The target is a semialdehyde dehydrogenase NAD-binding domain-containing protein from Bacillota, possibly a single domain of it.

Target sequence: MSKTLNIAVVGATGRVGSTFIEVLQERKFPINNIYFFASAKSAGKKIEFAGKEYEVEELTENSFDRDLDLALFFSRRFHK

Starting binder sequence: SLIREIARLTLELAPLVKRRLEQGERVRVELSDGAPPYNTRGVRGVIAIDEDESPETIIALLRARIAELEQ

Co-folded model of the target and the binder:
């Protein structure tokens, strides 16, 4: 049986990303660590998740240099 | 709403991906052509949704991928 997940949510402040975060909380999905990433325009914003406050980090080339099981991208423009 | 359906299907997909990762697999579900802009090779599981696709198309692709991973 799977335990908990280390998850990164990219596009955390966008339409789909913010909705996904709501669904995660509603379902009480078993998460160990969660990280929120967005563009520079949205970085520094705060997200409340499961009774804790998280700061949205700017997505950089080093964002995935942490212990992650799953990265989720909700974005319109991460192309070429 | 369709956006909430996308979110629910993504959450349904996540434990299926986790199961494959626990078996030593690498899993990438990149719907349409929206490859991430940064190298994610250190992350074994990736789900990428291109919001420029219609919600109906995204839902269909998610459902197909869920069915594939359940095999």
């Amino acid at each position: 049986m799977s335990k908990t997940l280390n998850i990164a949510v990219v596009g955390a402040t966008g339409r789909v990303g913010s909705t996904f975060i709501e669904v995660l909380q509603e379902r009480k999905f078993p998460i160990n660590n969660i990280y929120f990433f967005a563009s520079a325009k949205s970085a520094g914003k705060k997200i409340e998740f499961a009774g804790k406050e998280y700061e949205v980090e700017e997505l950089t080339e080093n964002s995935f240099d942490r212990d992650l099981d799953l990265a989720l991208f909700f974005s319109r423009r991460f192309h070429k | 709403s369709l956006i909430r359906e996308i979110a629910r299907l993504t959450l349904e997909l996540a434990p299926l991906v986790k199961r494959r990762l626990e078996q030593g697999e690498r899993v990438r579900v990149e719907l349409s052509d929206g490859a991430p802009p940064y190298n994610t090779r250190g992350v074994r599981g990736v789900i990428a949704i291109d919001e420029d696709e219609s919600p109906e198309t995204i839902i269909a692709l998610l459902r197909a991928r869920i069915a594939e991973l359940e095999q």

All structures and outcomes described here are computed predictions, not measurements, and real binding may differ.

The first mutant of the starting binder is D33N/G45H. D33 is a loop residue with no lasting target contact, while G45, in the binder's second strand, forms backbone hydrogen bonds with the target's D69 and A71. The pair is predicted to be deleterious. H45 keeps those bonds and adds contact with the target's L70, and N33 stays free. A side chain at 45 may crowd the paired strands, but the two mutations cannot be judged separately. The starting design remains the current lead.

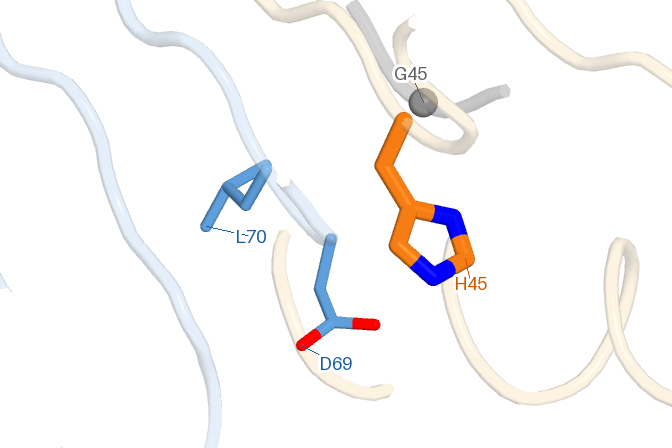
G45H beside the target's D69 and L70, with the old side chain gray, the new one orange and target residues blue. The close-ups each come from a single predicted structure, whose polar contacts are dashed; the text follows the consensus of the predictions, so the two can differ.

G45F/E51S changes the same glycine along with E51, a binder loop residue that lies against the target's V16, F74, S75 and R76 and bonds to the S75 backbone. The result is a large predicted loss. F45 retains the strand bonds and meets L70, whereas S51 only grazes S75 and R76 and loses the backbone bond. Serine is probably too short to replace glutamate here, though the bulk at 45 may share the blame.

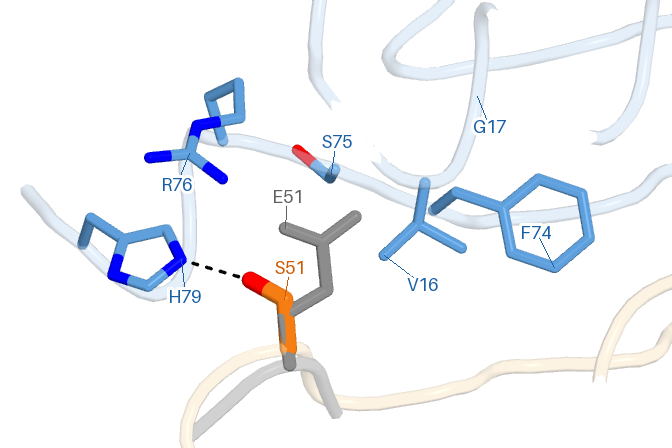
E51S with the target's V16, G17, F74, S75, R76 and H79.

D50N removes a charge near the end of the binder's second strand, where aspartate makes only faint contact with the target's S75 and R76. It is predicted to strengthen binding and becomes the current lead. N50 rests against the target's F78, binder P36 also reaches F78, and binder A35 gains a backbone bond to H79, although Y38 lets go of the target's T60 and E61. A neutral amide plausibly sits more easily beside an aromatic ring than a carboxylate does, helping the target's tail settle onto the binder.

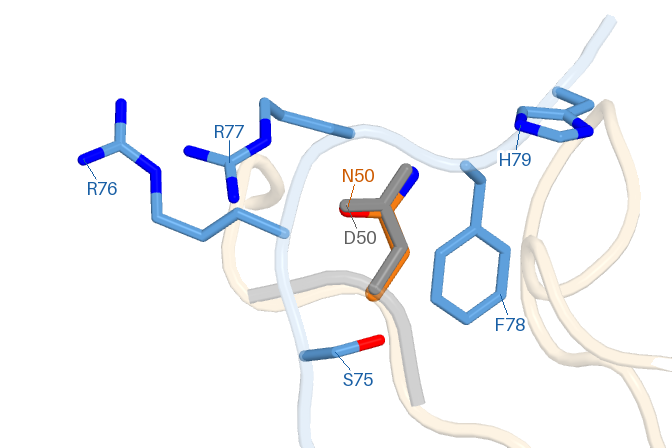
D50N with the target's S75, R76, R77, F78 and H79.

K18N shortens a lysine in the binder's first helix that, in the current lead, touches the target's K3 and L5. The change is predicted to be neutral and is not kept. N18 still reaches L5 but not K3, suggesting that neither the length nor the charge of lysine matters much here.

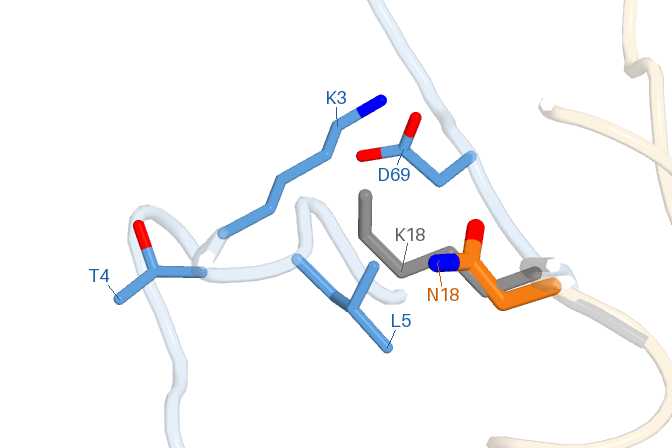
K18N with the target's K3, T4, L5 and D69.

A7Q enlarges an alanine on the same helix, nestled against the target's T19, F20 and V23. Predicted binding weakens. Q7 touches only T19, while binder R4 loses its contact with T19 and binder T10 loses F74. The likely explanation is that the two helices approach closely enough for a methyl group, and a long polar side chain displaces them.

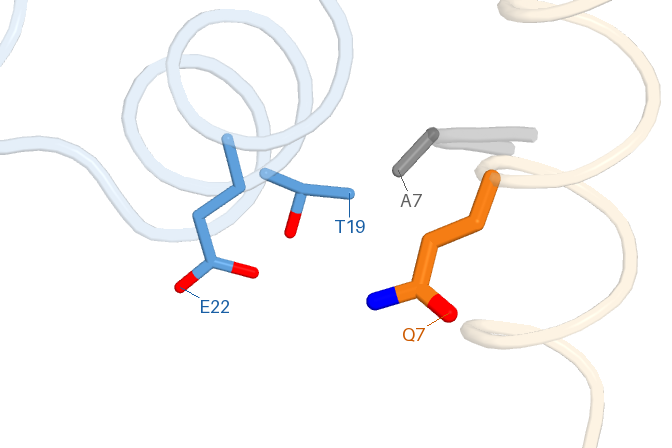
A7Q near the target's T19 and E22, with the old binder superimposed on the new pose.

I6L swaps isomers at a binder helix position that just brushes the target's V16. The predicted effect is neutral, and the current lead stands. Leucine makes the same marginal contact, as expected for a similar side chain at the rim of the interface.

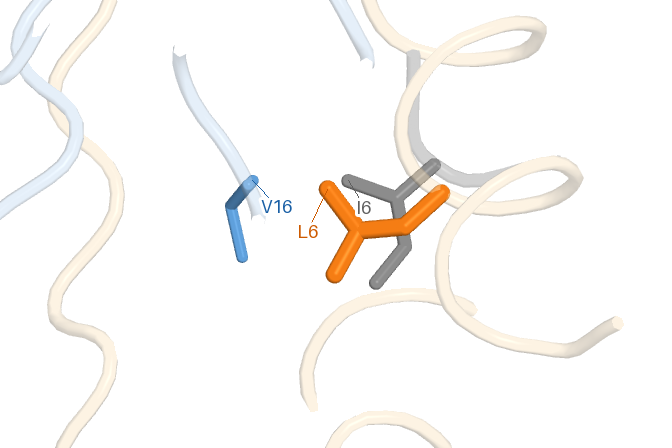
I6L next to the target's V16.

L11I/A14T alters two residues of the binder's first helix. L11 sits among the target's F20, V23, L24, R27 and F29, and A14 lies at the edge of contact with F29 and L70. Together they leave predicted binding about the same, and neither is retained. I11 keeps the hydrophobic partners but loses R27, while T14 fits more closely against F29 and L70. The patch seems to accept modest reshaping, or else the two effects cancel.

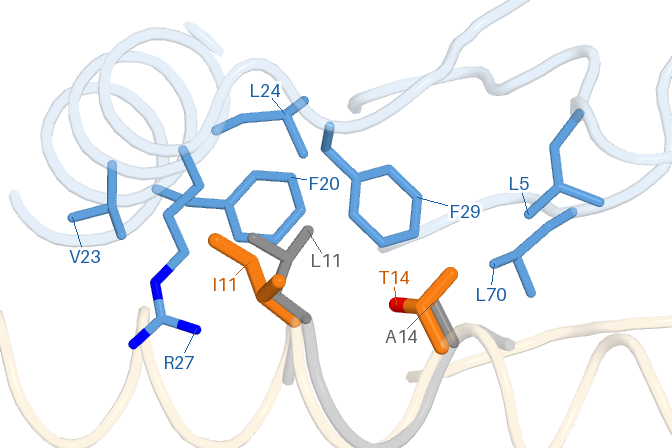
L11I/A14T among the target's L5, F20, V23, L24, R27, F29 and L70.

R8Q replaces a binder helix arginine that lies against the target's R27, positive charge beside positive charge. This mutant is also predicted to be neutral. Q8 contacts V23 instead, and binder R4 loses its salt bridge to the target's E22. Either the repulsion costs little, or relieving it is offset by the lost bridge.

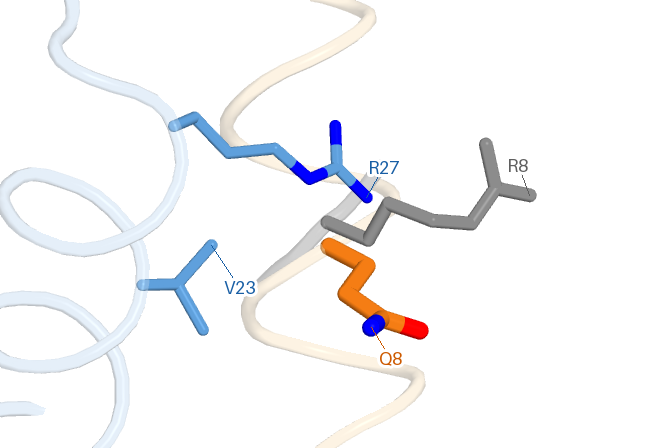
R8Q with the target's V23 and R27.

L11W/Y38R puts a large ring in place of the binder leucine on the target's F20, V23, L24, R27 and F29, and a charge in place of a loop tyrosine touching the target's L59 and F73. The combination is a predicted loss. W11 retains only V23 and R27, R38 skims L59, F64 and F73, and the binder's 35–37 loop loses its hold on F78 and H79. Tryptophan may be too big for its site, and arginine poorly suited to a hydrophobic surface, but their shares are unknown.

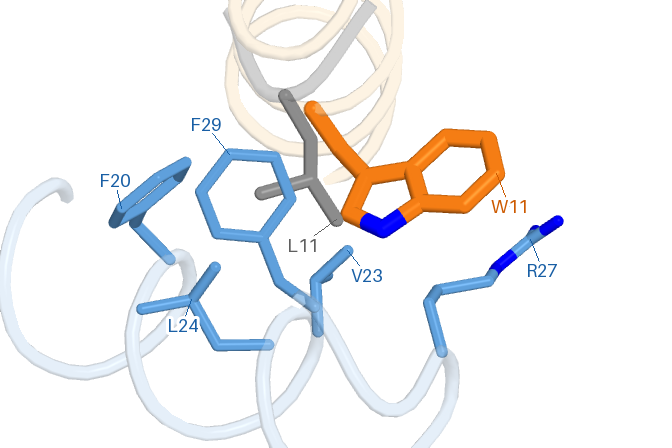
L11W with the target's F20, V23, L24, R27 and F29.

I47Y changes the middle of the binder's second strand, where isoleucine sits against the target's L70 and L72 and makes backbone bonds to A71 and F73. It is predicted to be strongly deleterious. The backbone bonds survive, but Y47 loses L70, and binder A35 no longer bonds to H79. A long ring with a polar tip probably cannot fit the space that a compact aliphatic group fills.

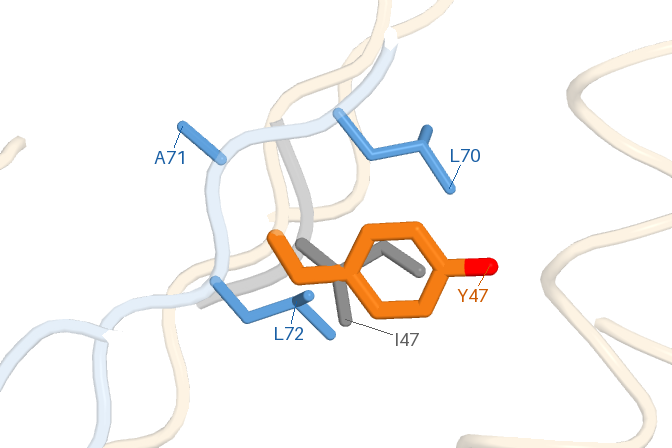
I47Y against the target's L70, A71 and L72.

D52H replaces a binder loop aspartate that forms a salt bridge with the target's R76 and a hydrogen bond to the R77 backbone. Predicted binding is essentially unchanged, so aspartate stays. H52 lies along R76 and bonds to its backbone. The salt bridge therefore looks replaceable, at least by another polar contact.

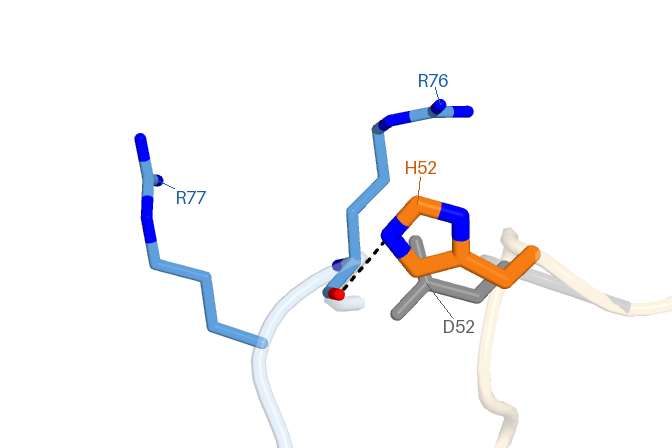
D52H with the target's R76 and R77.

I47L places an isomer at the binder strand position that contacts the target's L70 and L72 and pairs with A71 and F73. It is predicted to weaken binding. L47 keeps all of these interactions, so its own contacts do not explain the loss, although the binder's 35–37 loop releases F78 and H79. Taken with I47Y, this suggests that shape matters as well as hydrophobicity, perhaps because β-branched isoleucine suits a strand especially well.

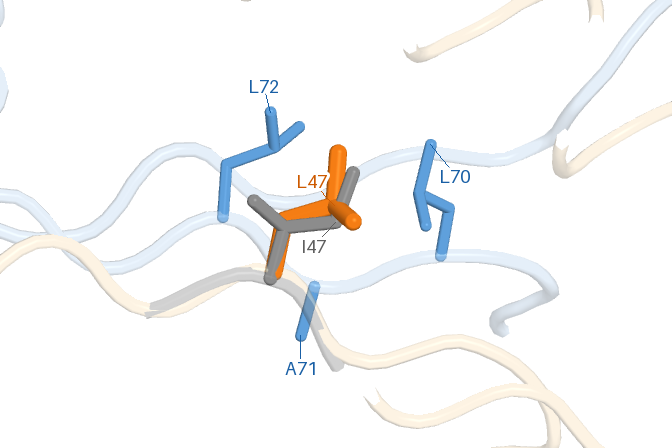
I47L against the target's L70, A71 and L72.

A35W adds bulk to the binder loop residue whose backbone bonds to the target's H79. The mutation is predicted to be neutral and is set aside. W35 settles against F73 and gives up the H79 bond, while binder A48 shifts from F78 to F73 and N50 trades F78 for a bond to the R77 backbone. This region appears to allow alternative arrangements of similar worth.

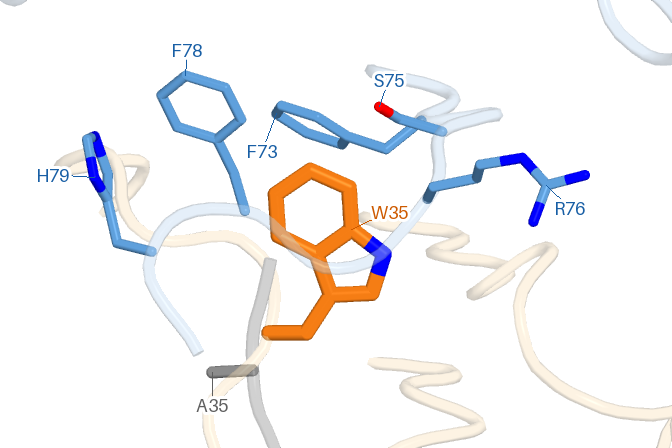
A35W with the target's F73, S75, R76, F78 and H79.

L21F enlarges a residue of the binder's first helix that scarcely reaches the target's D69. There is no clear predicted gain or loss, and the current lead is unchanged. F21 contacts L5 and D69, and binder R44 gains a backbone bond to D69. Extra contact at this edge apparently adds little.

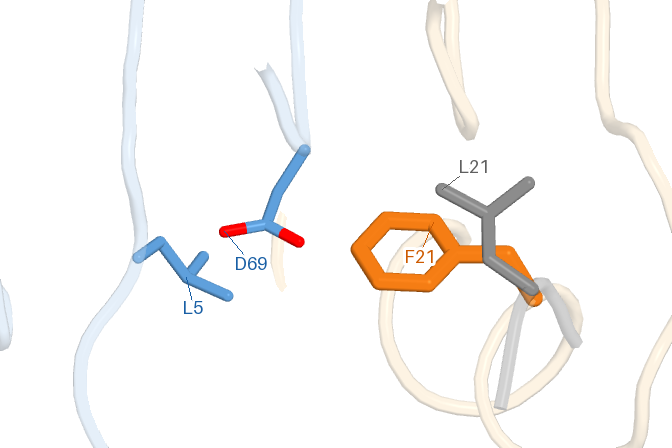
L21F with the target's L5 and D69.

L11S puts a small polar residue where the binder's leucine meets the target's F20, V23, L24, R27 and F29. The predicted outcome is neutral, and leucine is kept. S11 gives up the hydrophobic contacts and forms a hydrogen bond to R27. The contacts do not readily explain this tolerance, which shows that a residue with many neighbors need not be essential to the prediction.

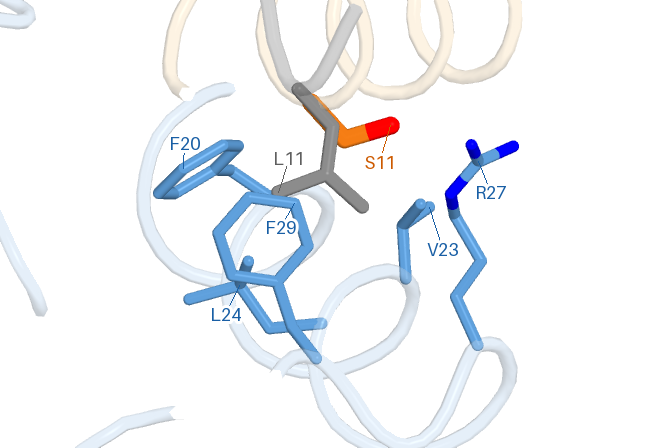
L11S with the target's F20, V23, L24, R27 and F29.

S32G/I49V combines a binder loop serine that has no stable target contact with a strand isoleucine that touches the target's F74 and makes backbone bonds to F73 and S75. The pair gives a large predicted gain and becomes the current lead. V49 preserves the same interactions and G32 stays free of the target, while binder K18 picks up the target's P30 and binder P37 reaches F78. These modest changes do not account for so large an effect. Valine may let the strands sit closer, or glycine may relax the loop, but neither is tested alone.

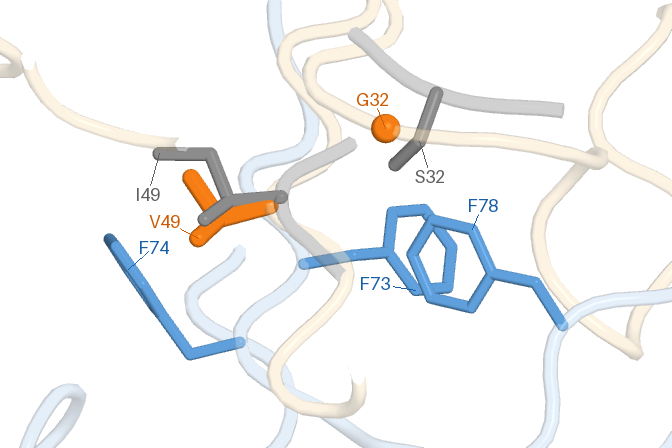
S32G/I49V with the target's F73, F74 and F78.

N50M replaces the binder asparagine resting on the target's F78 with a longer, nonpolar side chain. It is predicted to be deleterious, so asparagine stays. M50 leaves F78 and only brushes S75 and R77. The binder also loses the bond from A35 to H79, the contact from A48 to F78 and the salt bridge from D52 to R76. Since asparagine outperforms both aspartate and methionine, this site seems to prefer a short, polar, uncharged group.

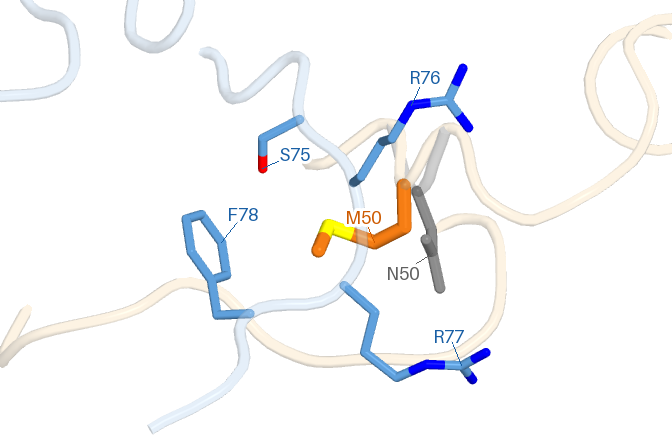
N50M with the target's S75, R76, R77 and F78.

G42N adds a side chain to a binder loop glycine with no persistent target contact. It is predicted to be beneficial and becomes the current lead. N42 hydrogen-bonds to the target's D65, and neighboring V43 gains contact with the target's L68, while P37 loses F78. The amide can donate a hydrogen bond to the acidic residue and probably anchors the loop leading into the strand.

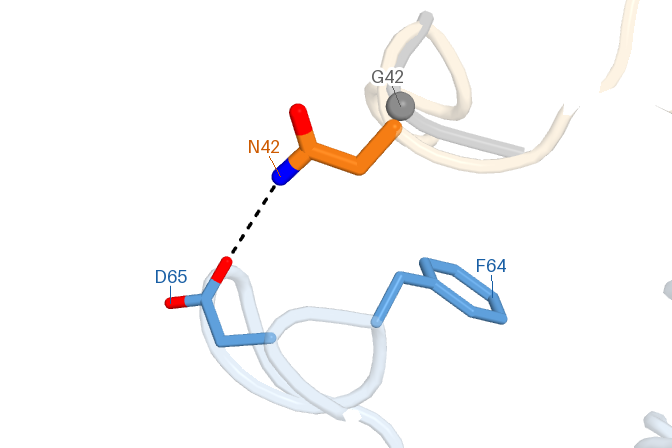
G42N with the target's F64 and D65.

The best design overall is this last lead, which carries S32G/G42N/I49V/D50N. It is a large predicted gain over the start, and its interface is modelled with confidence.

Final binder sequence: SLIREIARLTLELAPLVKRRLEQGERVRVELGDGAPPYNTRNVRGVIAVNEDESPETIIALLRARIAELEQ

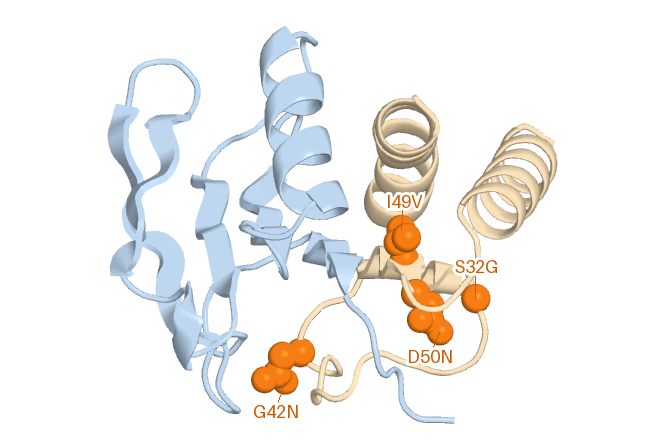
The final complex, with the target pale blue, the binder pale orange and side chains that differ from the start shown as orange spheres.

The predictions favor a binder that pairs a strand with the target's D69–S75 segment and lays a helix across V16, T19, F20, V23 and F29. Along the binder strand, positions 45, 47, 49 and 51 supply the backbone bonds. Position 47 favors isoleucine against the target's L70 and L72, since even leucine is a predicted loss and tyrosine a large one. Valine at 49 with glycine at 32 is best carried as a pair. G45 and E51 are safest left alone, although the evidence against replacing them comes only from double mutants.

On the binder helix, the predictions favor a small residue at 7, where glutamine is deleterious. Position 11 tolerates leucine, serine and, alongside T14, isoleucine. Tryptophan there and arginine at 38 are best avoided together. The mutations tried at 6, 8, 18 and 21, like those at loop positions 35 and 52, make little predicted difference.

At the margins of the paired strands, the predictions favor short, neutral amides: asparagine at 50 beside the target's F78, in preference to aspartate or methionine, and asparagine at 42 to reach the target's D65. Overall, this target appears to reward a close fit and well-placed polar groups, while added bulk brings no predicted benefit and, at the tight positions 7 and 47, is predicted to weaken binding.